Scientist: The target is an SRPBCC domain-containing protein from a Gammaproteobacteria bacterium: MEFFASLTSRATEQDLQKQLQIKTLVQFCGSIYEVVSCAGDRGEISMLWGLFEVRRESIRGGVRFSLPGCLNAVTWTVTISPDDSLGEVTVHCTINRRQHDADFIESLEDFIQDWRKGLTERLQPAKVRALKNP

The starting design is an 83-residue minibinder: SPEEEENERIFGEILSLHIRLAKYLHERNREAFHSLMQAMKDFREEYAASAGAPDEVRREILLEAKEFMESLMRKHMGEEALQ

Predicted complex (target, then binder):
Amino acid sequence: MEFFASLTSRATEQDLQKQLQIKTLVQFCGSIYEVVSCAGDRGEISMLWGLFEVRRESIRGGVRFSLPGCLNAVTWTVTISPDDSLGEVTVHCTINRRQHDADFIESLEDFIQDWRKGLTERLQPAKVRALKNP
Amino acid sequence: SPEEEENERIFGEILSLHIRLAKYLHERNREAFHSLMQAMKDFREEYAASAGAPDEVRREILLEAKEFMESLMRKHMGEEALQ
């Protein structure tokens, strides 16, 4: 199953990769309640589904987060389209099953919307570098 | 299997109760929130450790966890929340 949300932003791939860290997850998603521990691209978080190990990796267009101990294999990405000059950031969440309880499906929809809201409020595009005058 | 499908359904109910409790408690009762997080972690570890056991044995783990989550729901959110 897949869930998508998008927002308008002039953020670059580098903006996503710099600002979206395990240590900043609480700032960007209201469904992530606490960062219990963090060491680089690995950590432990308390969230709506419980307490999980979380892993982060840089990918083309942005970042991926995954919950390696999760039975549903919850994984999500925050990326910018390489072909989209209009500045669209996409949050994409996947789980490994097609059928789940209705409350769980609703929680995944809420999770993705919390990401969209957090990114809308907190993601800061870098200033465009001024061109040098001859 | 029907037995495995029933266990997955009960696990889903436990998760639904957890989601509602976590959403309610994290702003209202920090101590209860942390206890809930630990309880859910302990449950997941116990259930995962039972992977080789018969489905009926695994079901008892699920039913016990469900009863515990329902007791927390009553305590913190009231009887009406269990509808």

Colleague: All structures and binding outcomes here are computed predictions, not measurements.

Scientist: In the first round, would the binder variant E8L/I19M/H26R/E67A be preferred over the start?

Colleague: Yes, it is predicted to bind better and becomes the working design. On helix 1, I19 meets only target W49, whereas the longer, flexible M19 also reaches target D103 and S107. R26 keeps the contact with target Y33, L8 still grazes target R97, and A67 lies off the interface. Binder K41 gains a salt bridge to target E44. Methionine's reach may help, but the four mutations share the credit.

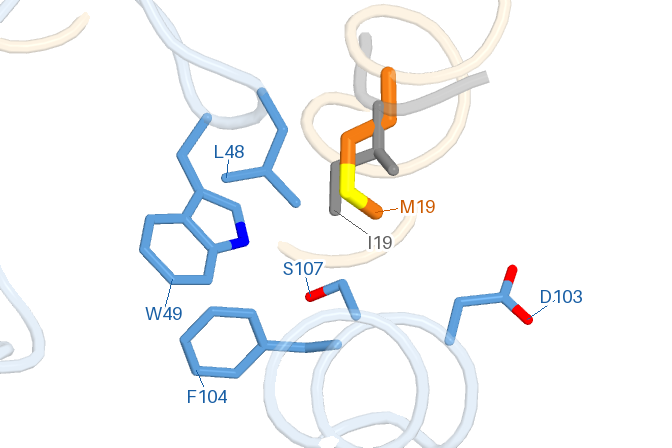
I19M, with the old side chain gray, the new one orange, and target residues including W49, D103 and S107 blue. Each close-up shows one of several predicted models, with close polar atoms joined by dashes; the text follows the consensus of the predictions, so the two can differ.

Scientist: I'm thinking about L15V/M19F/F33L/Y47F. Worth it?

Colleague: Probably not; binding is predicted to fall sharply. In the working design, L15 and M19 cover target W49, while F33 and Y47 meet target Y33 and L71, respectively. The variant cannot be placed reliably, so it is only an inference that shorter valine and rigid phenylalanine fit poorly around that tryptophan.

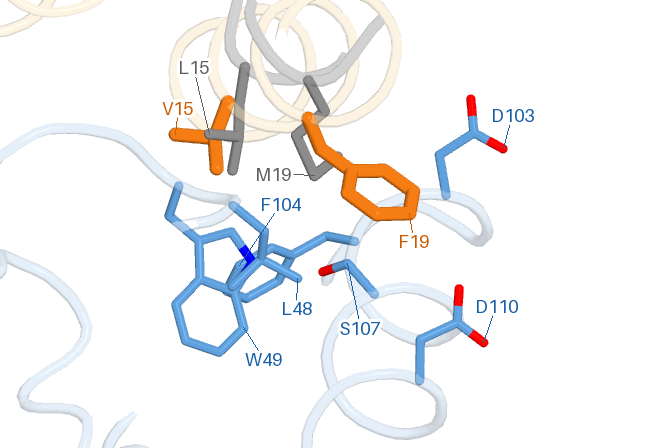
M19F and L15V near target W49, D103, F104 and S107.

Scientist: Does A22F/R26Y/H34W weaken binding?

Colleague: Yes, greatly, according to the prediction. Binder A22 and R26 sit by target Y33, and H34 hydrogen-bonds to target E34. Three large rings might crowd this edge, though there is no dependable pose to confirm it.

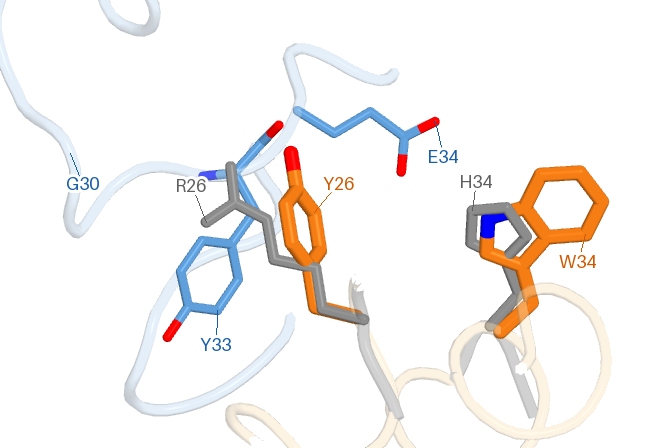
R26Y and H34W, laid onto the working design's pose, near target G30, Y33 and E34.

Scientist: Summarise what L15E/H18M/F33M does to binding.

Colleague: Reduced binding is predicted. Binder L15 rests against target W49 and F104, but E15 leaves both and just brushes target N72. M18 stays against target W49 but lacks histidine's hydrogen bonds to the backbone of target L48 and G50. M33 still meets target Y33. Offering a charge to an aromatic patch is a plausible cost.

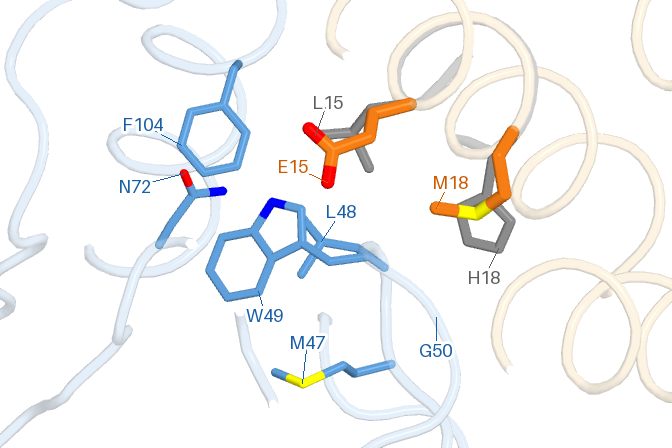
H18M and L15E near target L48, W49, G50, N72 and F104.

Scientist: Would L15M/H34F/R44Q/Y47H strengthen the binder's grip?

Colleague: No, the modelled grip weakens. M15 keeps target W49 but loses F104, and F34 cannot donate histidine's hydrogen bond to target E34. On helix 2, R44 bonds to the backbone of target L51, while Q44 bonds to that of W49. H47 still meets target L71. The lost packing and polar pairing could both matter.

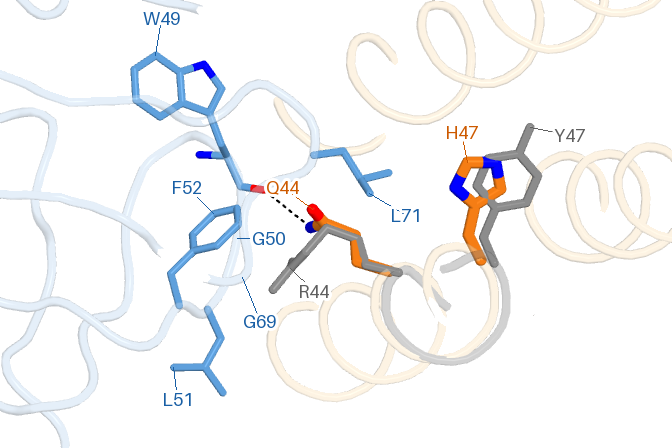
R44Q and Y47H near target W49, L51, F52 and L71.

Scientist: Which direction does binding move with L8E/R26F/M37N/R44M?

Colleague: Steeply downward, in the prediction. M44 still lies against target F52 but cannot make arginine's backbone hydrogen bond, and E8 loses the light touch on target R97. N37 gains a hydrogen bond to target S46, and F26 meets target E34 as well as Y33, so new contacts alone don't guarantee improvement.

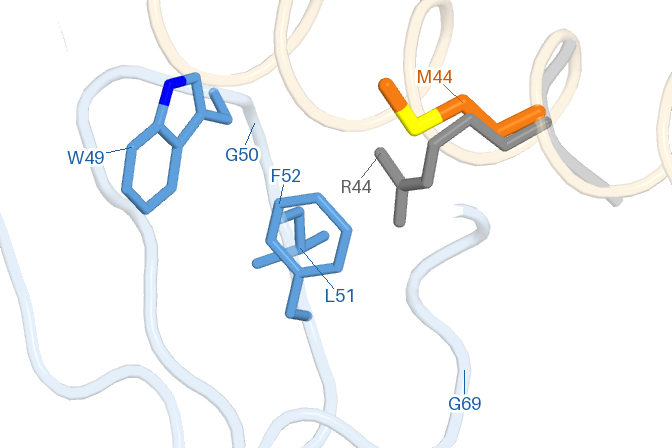
R44M near target W49, L51 and F52.

Scientist: Would L8Y/F11L/M19L/M37S be preferred over the working design?

Colleague: No, predicted binding is about equal, so the working design stays. Y8 settles against target R97 and L11 retains target L71, but L19 loses target W49 and little S37 only skims target G50 and L51. Binder H18 also loses its backbone hydrogen bonds. Gains and losses may cancel.

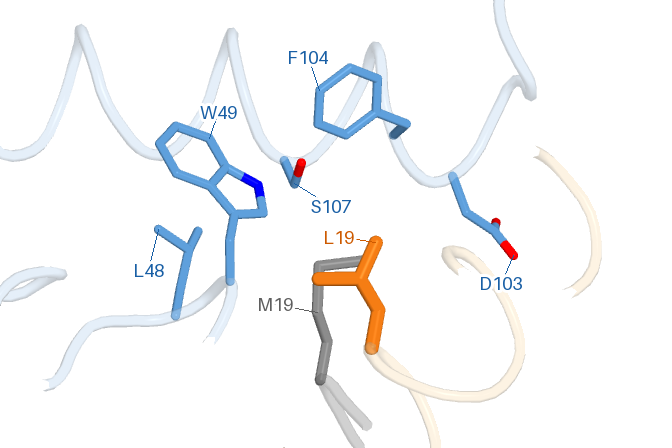
M19L near target W49, D103 and S107.

Scientist: Is L8F/M19S/F33K/Q38Y worth making?

Colleague: Probably not; a large drop is predicted, and no trustworthy pose emerges. Serine is probably too short to replace binder M19 across target W49, D103 and S107, and K33 puts a charge where a ring meets target Y33. Neither can be separated from the other mutations.

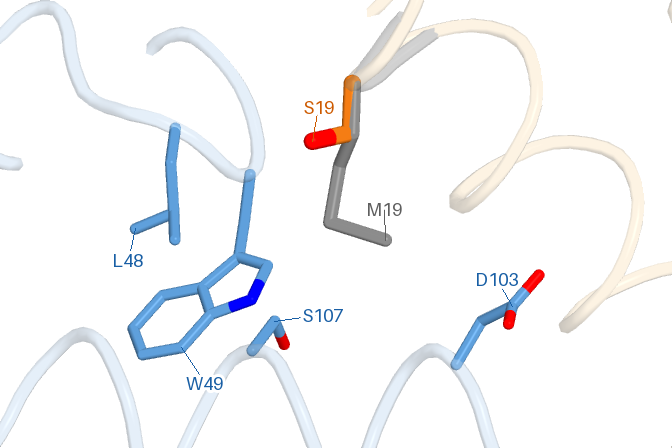
M19S, laid onto the working design's pose, near target W49, D103 and S107.

Scientist: Does L8D/G12D/R26T weaken binding?

Colleague: Yes, it is predicted to. Binder G12 lies close to target D101, and D12 presses against it, probably bringing like charges together. D8 forms no salt bridge with target R97, and short T26 hardly reaches target Y33, which arginine lies against.

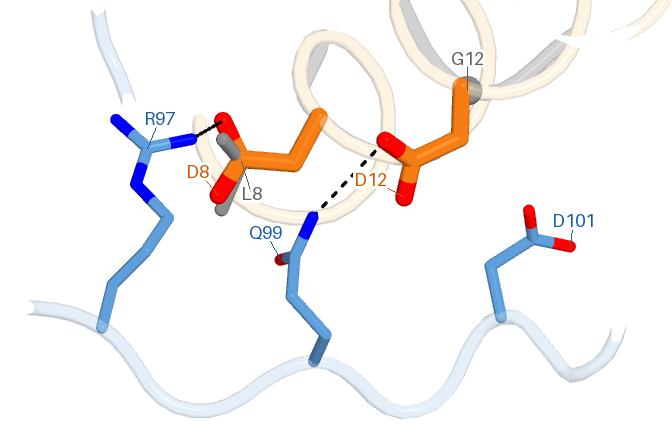
G12D and L8D near target R97, Q99 and D101.

Scientist: Sum up the effect of G12K/R26T/Q38L/R44W.

Colleague: Greatly reduced binding is predicted. Lysine might seem to suit target D101, but the variant has no reliable placement to check. Shortening binder R26 beside target Y33, or replacing binder R44 with a bulky ring beside target L51 and F52, could be responsible.

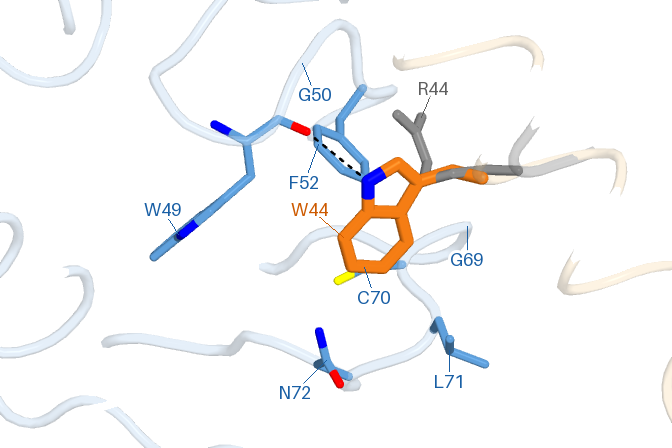
R44W near target W49, F52 and L71.

Scientist: Would F33T/M40I/K41T/R44N tighten the grip?

Colleague: No, the predicted grip is far weaker. T33 loses target Y33, and T41 keeps target L51 but gives up the salt bridge to target E44. N44 loses both target F52 and the bond to L51's backbone, while I40 remains marginal. Helix 2 seems to need longer side chains to reach this surface.

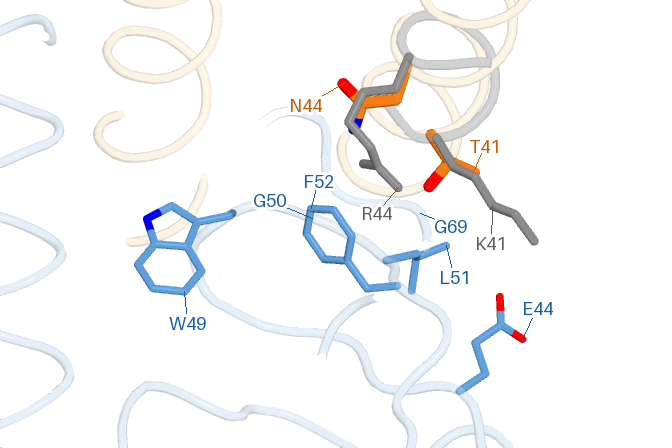
R44N and K41T near target E44, W49, L51 and F52.

Scientist: Which way does binding move with F11Y/E13Q/A22I/Q38R?

Colleague: Upward, by prediction, making this the working design. Where A22 scarcely reaches target Y33, the larger I22 nestles against Y33 and W49. R38 turns a glancing contact with target L51 into packing and adds a salt bridge to target E44. Y11 keeps target L71, and Q13 has no lasting contact. Better filling and charge pairing probably help, even though binder H18 loses its hydrogen bonds.

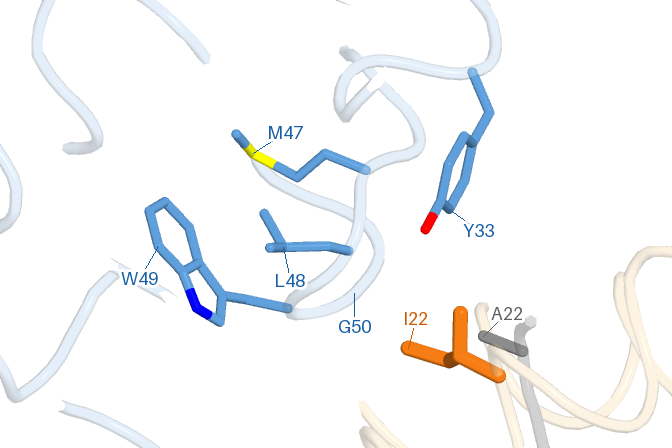
A22I near target Y33, L48 and W49.

Scientist: Would I22W/R26I/R38V/R44L be preferred over that design?

Colleague: No, the working design is predicted to bind far better. W22 reaches target S31, Y33, M47 and L48, but the binder shifts, and its M19 loses target W49 and D103. V38 gives up the salt bridge to target E44, and L44 the bond to target L51's backbone. Tryptophan may be wedging the binder out of position.

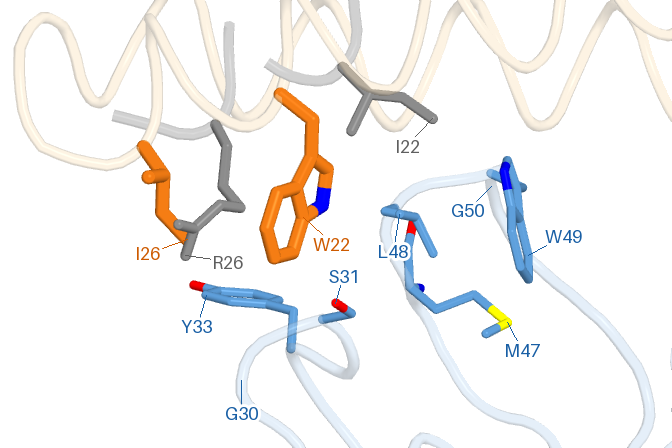
I22W and R26I near target S31, Y33, M47 and L48.

Scientist: What about Y11W/L15M/M37Y? Worth it?

Colleague: Probably not; computed binding falls a long way. In the working design, Y11 meets target L71, L15 meets target F104, and M37 lies over target S46 and G50. Larger rings may not fit there, but the variant's pose is too uncertain to tell.

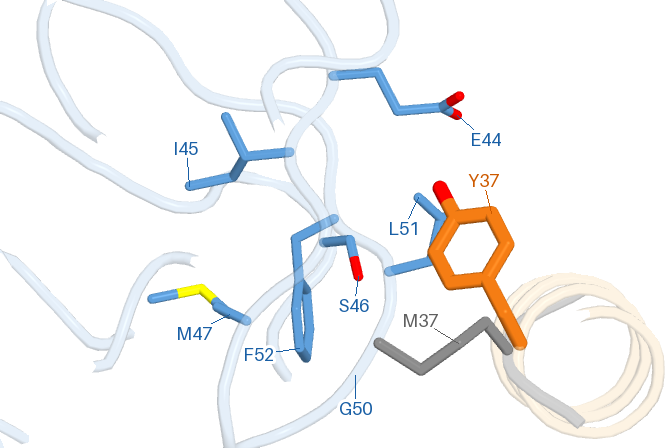
M37Y, laid onto the working design's pose, near target S46, G50 and L51.

Scientist: Does F33M/L36A/F68L weaken binding?

Colleague: No, it strengthens predicted binding and is carried forward. M33, like F33, only grazes target Y33 and S46, and binder positions 36 and 68 make no consistent target contact before or after. Elsewhere, binder H34 gains a hydrogen bond to target E34, and M37 gains target Y33 as I22 loses it. The helices may settle differently, but the mutated residues' own contacts don't explain the gain.

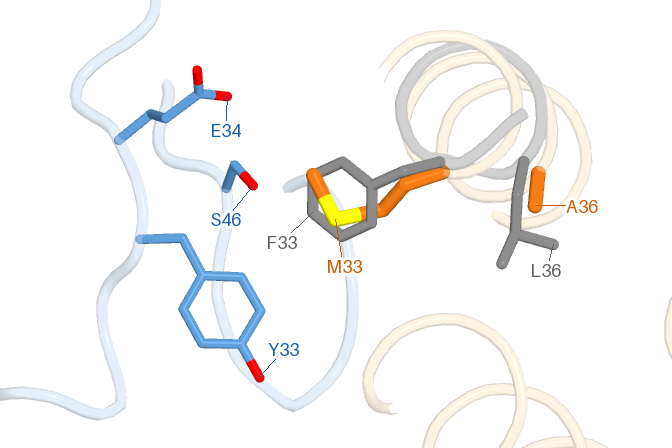
F33M and L36A with target Y33, E34 and S46.

Scientist: Summarise the consequence of Y11W/H18M/M19R/M37Q.

Colleague: Much weaker binding is predicted. R19 loses methionine's contacts with target W49, D103 and F104, and binder S16 loses its hydrogen bond to D103. W11 and Q37 add hydrogen bonds to target N72 and S46, respectively, while M18 stays peripheral. Those bonds apparently cannot offset the losses around the aromatic patch.

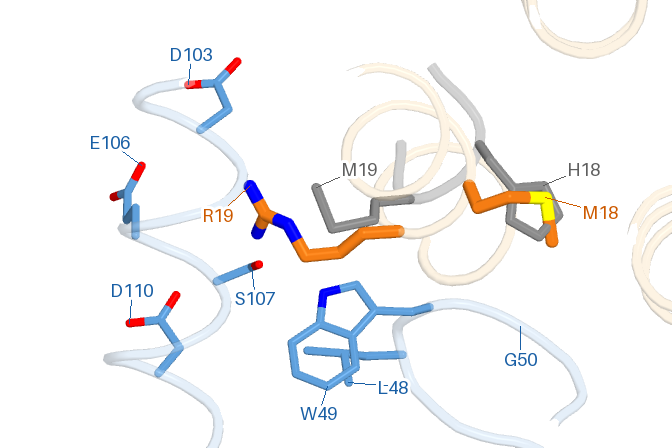
M19R and H18M near target L48, W49, D103 and S107.

Scientist: Which design comes out best overall?

Colleague: The one combining E8L/I19M/H26R/E67A, F11Y/E13Q/A22I/Q38R and F33M/L36A/F68L. It has a confidently modelled interface and is predicted to bind far better than the start: SPEEEENLRIYGQILSLHMRLIKYLRERNREAMHSAMRAMKDFREEYAASAGAPDEVRREILLEAKALMESLMRKHMGEEALQ

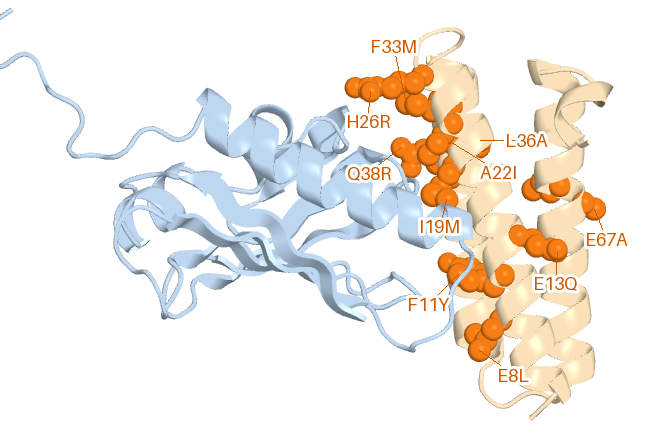
The final complex, with the target pale blue, the binder pale orange, and side chains that differ from the start as orange spheres.

Scientist: So what does this target want from a binder?

Colleague: The mutations come in groups, so individual preferences are inferences. On helix 1, the predictions favor nonpolar side chains against target W49 and F104, with leucine at 15 and flexible methionine at 19. Around them, binder S16 hydrogen-bonds to target D103, medium-sized I22 meets target L48, and long R26 lies against target Y33. Binder Y11 joins helix 2's Y47 on target L71.

On helix 2, they favor methionine at 37, spread across target Y33, S46, G50 and L51, with polar partners nearby. Binder R30 and H34 pair with target E34, while K41 pairs with target E44 and joins R38 against target L51. Binder R44 combines packing on target F52 with a bond to L51's backbone, and every variant replacing it fares worse. Binder H18's hydrogen bonds look dispensable.

The predictions argue against charged or small polar residues at binder positions 15 and 19, an acid facing target D101, large rings at binder position 22, and shortening the binder's basic side chains at 26, 41 and 44.